The binder covers a surface of multiubiquitin from Bradyrhizobium canariense that is built from strands, their neighboring loops and part of a helix.

The target sequence is: MNVSVADRSGPAEIFELEIEGRAVAWGHPTITTEEIARLGGWDPAQGVIMVDRENTERTLNPGERIEIKPGLGFGKRIRWKRG

The starting binder, a nanobody numbered sequentially along its chain, is: QVQLQESGGGLVQPGGSLRLSCAASGSISSLSAMGWYRQDPGKGRELVALIYSNGFTDYAGSVKGRFTISRDNAKNTVYLEMSSLKPEDTAVYYCNAVRLSAGGRFEFFWGQGTQVTVSS

On the target, the strands contribute E16 and A23 to W26; the loops P11 to I14, G27, H28 and G41; and the helix E35, R38 and L39. All structures and binding effects described here come from computation and await testing at the bench. Each round makes one mutation in the best nanobody so far, the incumbent.

## Round 1: F56G

The mutation F56G, in CDR2, ranks worse than the starting design. It removes an aromatic side chain and frees the backbone, but neither design has a reliable placement on the target, so contacts cannot explain the result.

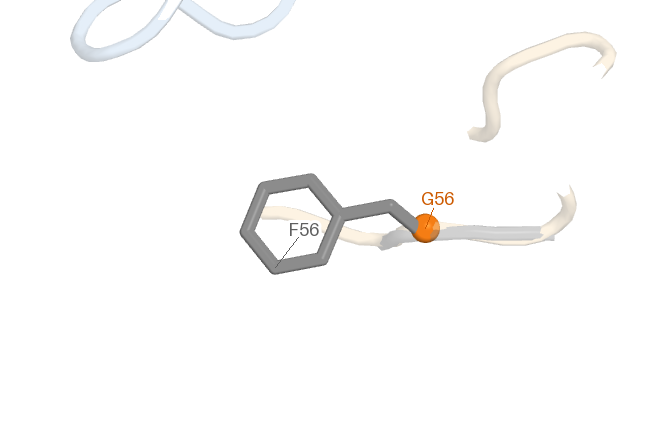
F56G, with the old binder laid onto the new pose, the old side chain gray and the new residue orange; target residues, otherwise blue, are too distant to be drawn. Only one of the repeated predictions is pictured each time, with dashes for its possible hydrogen bonds; only those that persist from model to model count as bonds in the text.

## Round 2: F106V

In CDR3, F106V gives a predicted loss. A large ring becomes a short, branched side chain with less nonpolar surface, though how either design meets the target is uncertain.

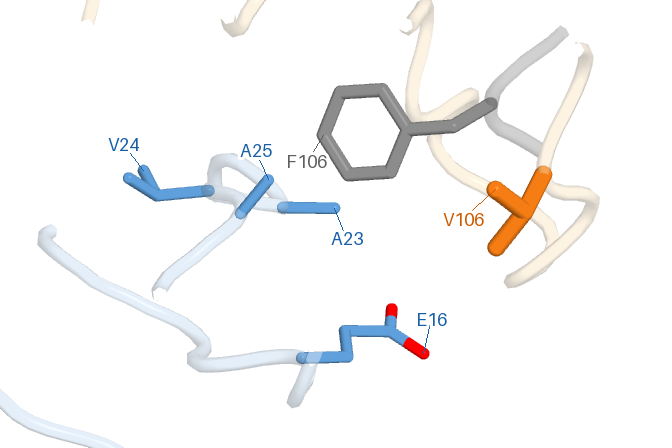
F106V with target residues E16, A23, V24 and A25.

## Round 3: D58R

D58R scores below the starting design. It reverses a charge in CDR2 and lengthens the side chain, while the binding mode stays unresolved.

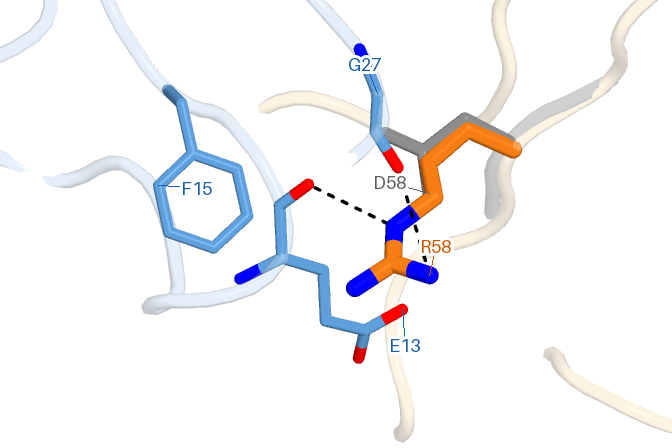
D58R with target E13, F15 and G27, the old binder laid onto the new pose.

## Round 4: Y52W

Y52W, also in CDR2, is computed to be unfavorable. A bulkier indole replaces the phenol, again without dependable contacts to interpret. The starting design remains the incumbent.

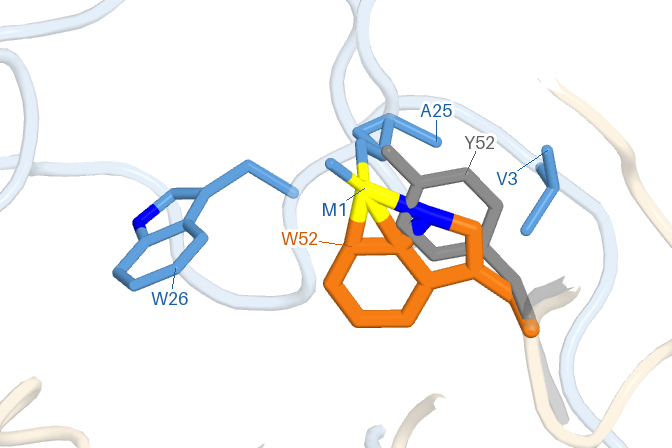
Y52W with target M1, V3, A25 and W26, the old binder laid onto the new pose.

## Round 5: F108T

The CDR3 mutation F108T ranks better and is carried forward. The nanobody now adopts a well-defined pose, in which T108 only grazes target I14. So light a contact hardly explains the gain; the larger phenylalanine may have obstructed this approach.

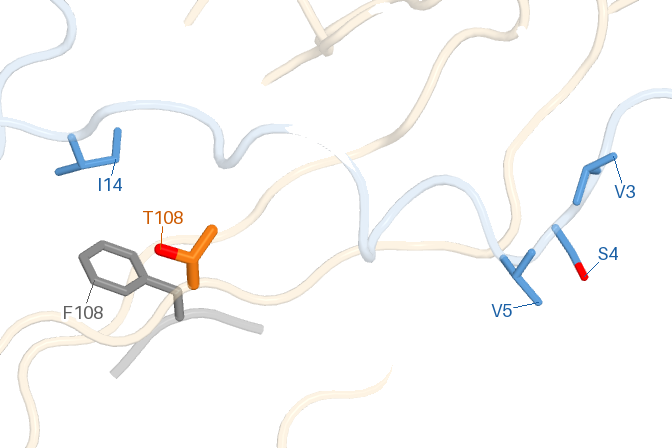
F108T with target V3, S4, V5 and I14.

## Round 6: F56D

F56D brings a large predicted loss. In the incumbent, F56 lies against target W26, whereas the aspartate variant has no clear placement. Since glycine also ranks worse here, the interface probably benefits from an aromatic surface that a small, charged group cannot supply.

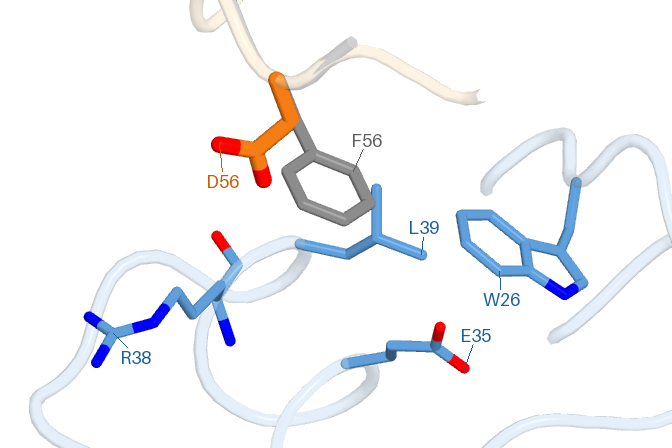
F56D laid onto the earlier design's pose, with target W26, E35, R38 and L39.

## Round 7: D58Y

D58Y scores about level with the incumbent and is not kept. The aspartate touches and hydrogen-bonds to target H28; tyrosine instead rests against target W26 and E35, and the pose shifts. Binder L50 reaches target W26, binder F56 reaches target L39, and the hydrogen bond from binder Y52 moves from the target backbone at G27 to that at A25. Binder V98 leaves target I14. These gains and losses appear to cancel.

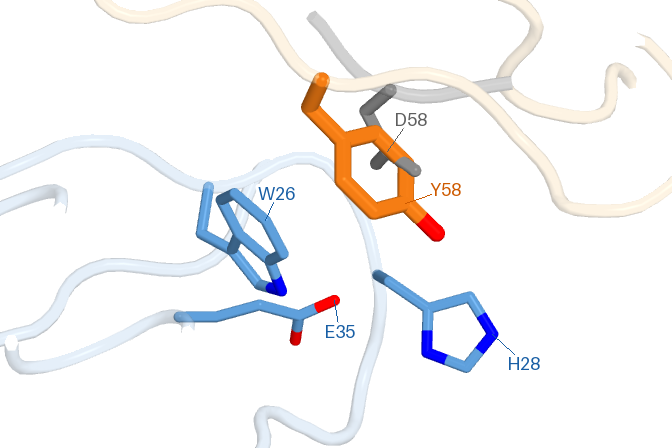
D58Y with target W26, H28 and E35.

## Round 8: D58T

At the same position, D58T yields a predicted gain and joins F108T in the incumbent. Threonine retains both the contact and the hydrogen bond with target H28 while adding packing against target W26.

The pose shifts here too: binder Y52 exchanges the backbone of target G27 for that of A25, binder F56 gains target E35 and L39, and binder V98 loses target I14. Tyrosine produces much the same rearrangement, which suggests that threonine's advantage lies in reaching W26 without giving up H28.

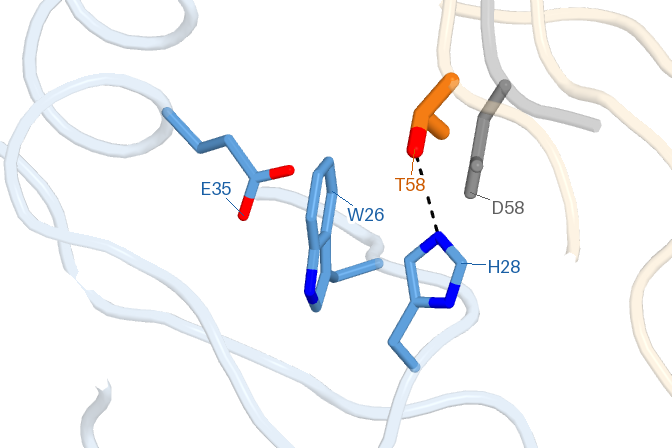
D58T with target W26, H28 and E35.

## Round 9: T58I

T58I ranks far worse. Isoleucine is branched like threonine, but is larger and lacks the hydroxyl, and the complex is no longer modelled with confidence. Losing the hydrogen bond to target H28 is unlikely to be the whole cause, since D58Y loses it at no net cost. Isoleucine may also fit poorly beside target W26, without a ring to compensate.

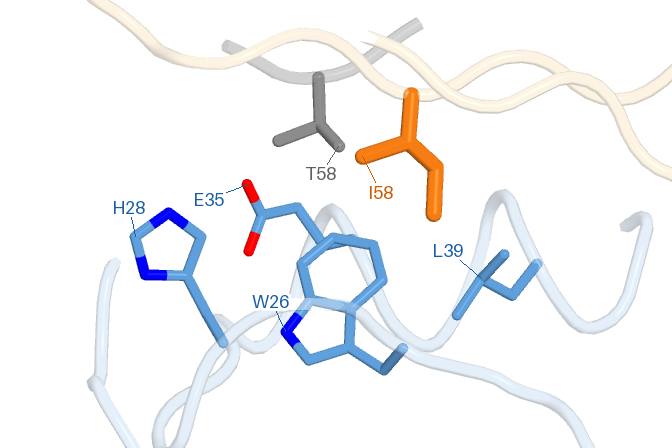
T58I with target W26, H28, E35 and L39.

## Round 10: Y52D

Y52D is computed to be strongly unfavorable. The tyrosine hydrogen-bonds to the backbone of target A25 and nestles against target W26 and L39; with aspartate, no reliable pose emerges. A short carboxylate probably cannot span the same distance and is ill suited to these nonpolar neighbors.

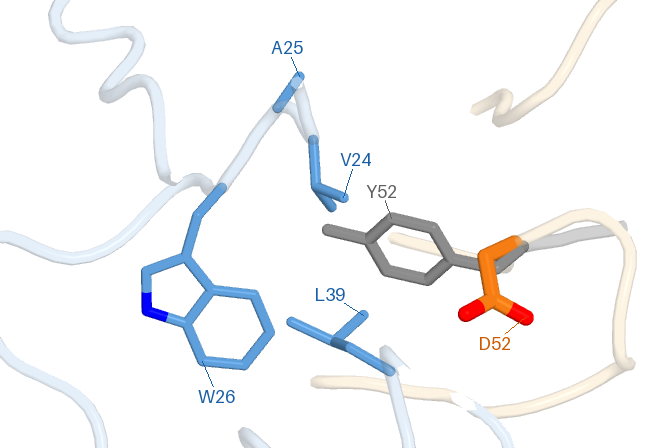
Y52D laid onto the earlier design's pose, with target V24, A25, W26 and L39.

## Round 11: F106L

F106L scores far above the incumbent and is retained alongside D58T and F108T. Phenylalanine contacts target E16, A23 and A25; leucine keeps these and adds V24. Alanines present a low, nonpolar surface, and leucine may settle onto it more closely than a rigid ring can. The added contact alone seems modest for so large a gain.

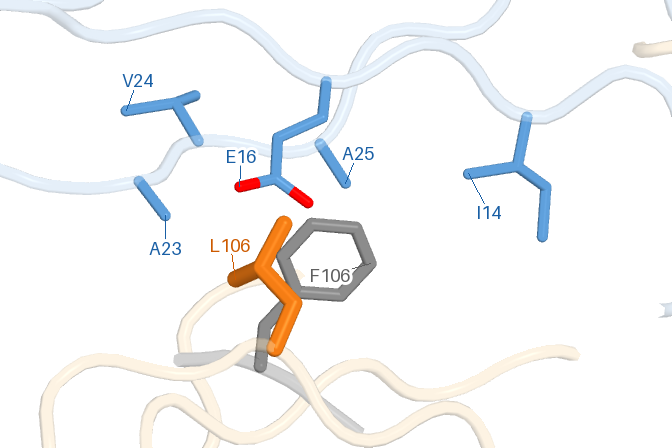
F106L with target I14, E16, A23, V24 and A25.

## Round 12: Y52L

With Y52L, the design ranks far worse than the new incumbent. Its placement becomes uncertain. Leucine could in principle pack against target W26 and L39, but its side chain cannot hydrogen-bond to the A25 backbone, so nonpolar character alone appears insufficient.

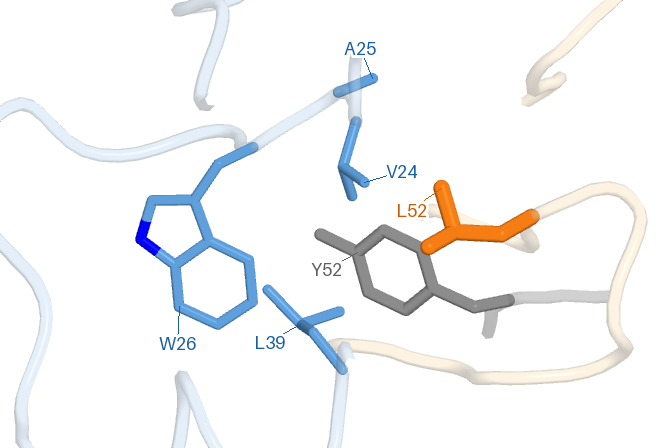
Y52L with target V24, A25, W26 and L39.

## Round 13: L31I

The CDR1 mutation L31I leaves the ranking essentially unchanged, and the incumbent stands. Neither isomer makes a persistent contact with the target, consistent with a conservative exchange outside the interface.

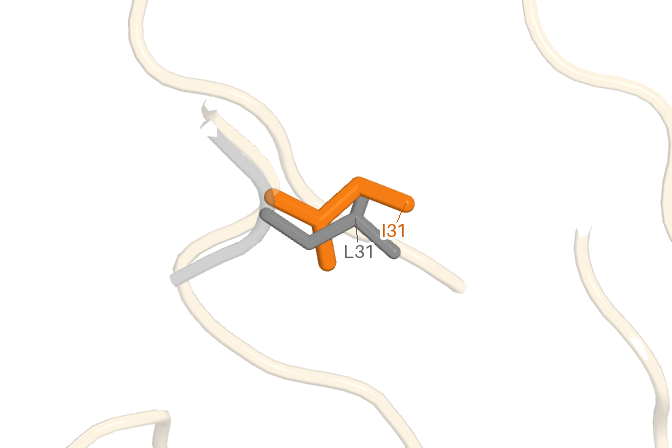
L31I, with no target residue near enough to be drawn.

## Round 14: L100W

L100W, in CDR3, produces a large predicted loss. Leucine only brushes target A23, whereas tryptophan presses against both R22 and A23. The extra contact does not account for the outcome, although the bulky indole might disturb how the loop sits on the strand.

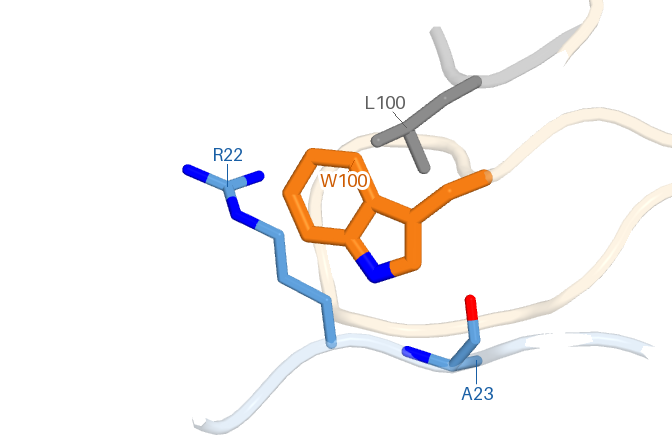
L100W with target R22 and A23.

## Round 15: Y52M

Y52M scores far below the incumbent. Methionine is long and flexible, but lacks the ring and hydroxyl with which tyrosine engages target W26, L39 and the A25 backbone, and the pose becomes ill defined. Together with the aspartate, leucine and earlier tryptophan variants, this suggests that the position favors tyrosine's particular pairing of shape and hydrogen bonding.

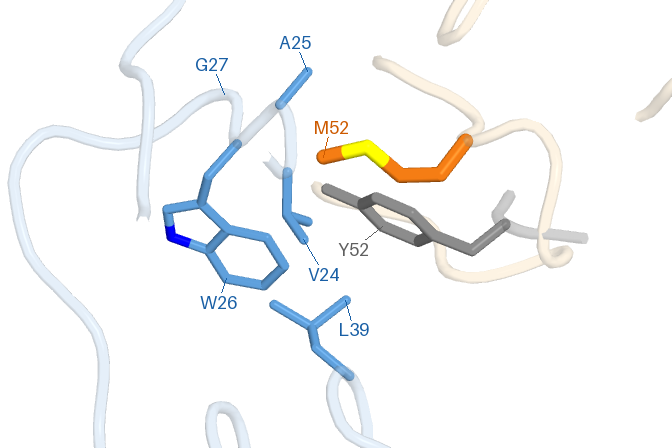
Y52M with target V24, A25, W26, G27 and L39.

## Round 16: L106V

L106V is computed to be highly unfavorable and is discarded. Valine still touches target E16, A23 and A25 but loses V24, while its backbone gains a hydrogen bond to E16 and binder L100 packs against target A23. These additions apparently fail to replace leucine's longer reach. Valine also ranks below phenylalanine in round 2, so it may simply be too short.

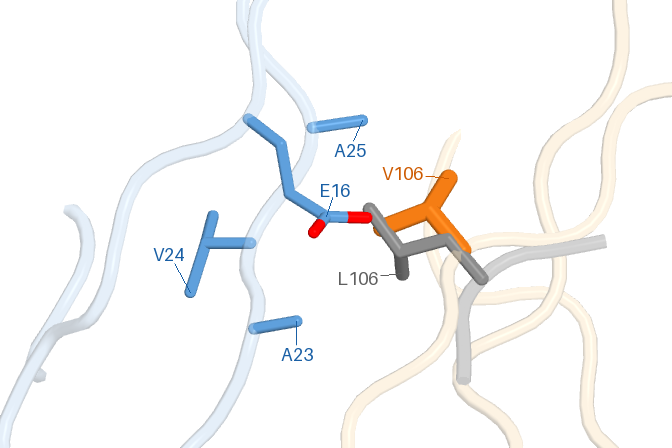
L106V with target E16, A23, V24 and A25.

## The resulting design and the target's preferences

The best design overall carries D58T, F106L and F108T, and ranks far better than the start, with a confidently predicted interface.

Its sequence is: QVQLQESGGGLVQPGGSLRLSCAASGSISSLSAMGWYRQDPGKGRELVALIYSNGFTTYAGSVKGRFTISRDNAKNTVYLEMSSLKPEDTAVYYCNAVRLSAGGRLETFWGQGTQVTVSS

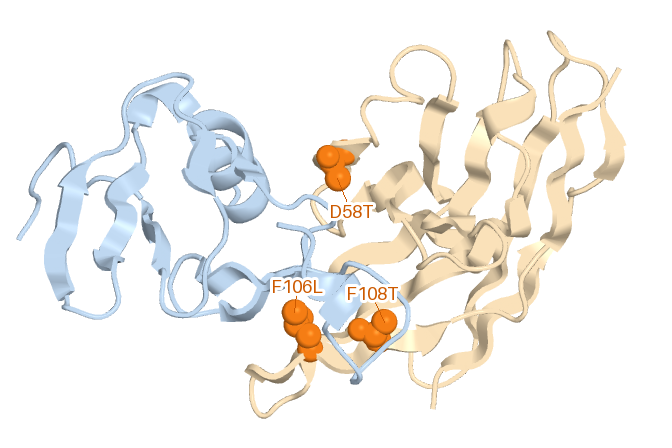
The whole final complex, with the target pale blue, the binder pale orange and the side chains that differ from the start as orange spheres.

In this model the nanobody's framework shares the interface, although no round tests it. Binder Y37 and W110 cover target A12 and I14, binder R45 touches target A12 and forms a main-chain hydrogen bond with E13, and binder L47 meets target G27 and H28. Also untested are binder N54, hydrogen-bonded to the backbone of target R38, and binder V98, which rests on target A25.

The predictions favor a CDR2 that gathers around target W26. This means tyrosine at 52 to combine packing with a bond to the target backbone, phenylalanine at 56 to span W26 and the helix, and a small hydroxyl-bearing threonine at 58 to reach W26 while bonding to H28. In CDR3, they favor a medium-sized aliphatic leucine at 106 along target A23 to A25, and threonine over phenylalanine at 108 beside target I14. They weigh against replacing Y52, putting glycine or aspartate at 56, placing isoleucine or arginine at 58, enlarging 100 to tryptophan, or shortening 106 to valine.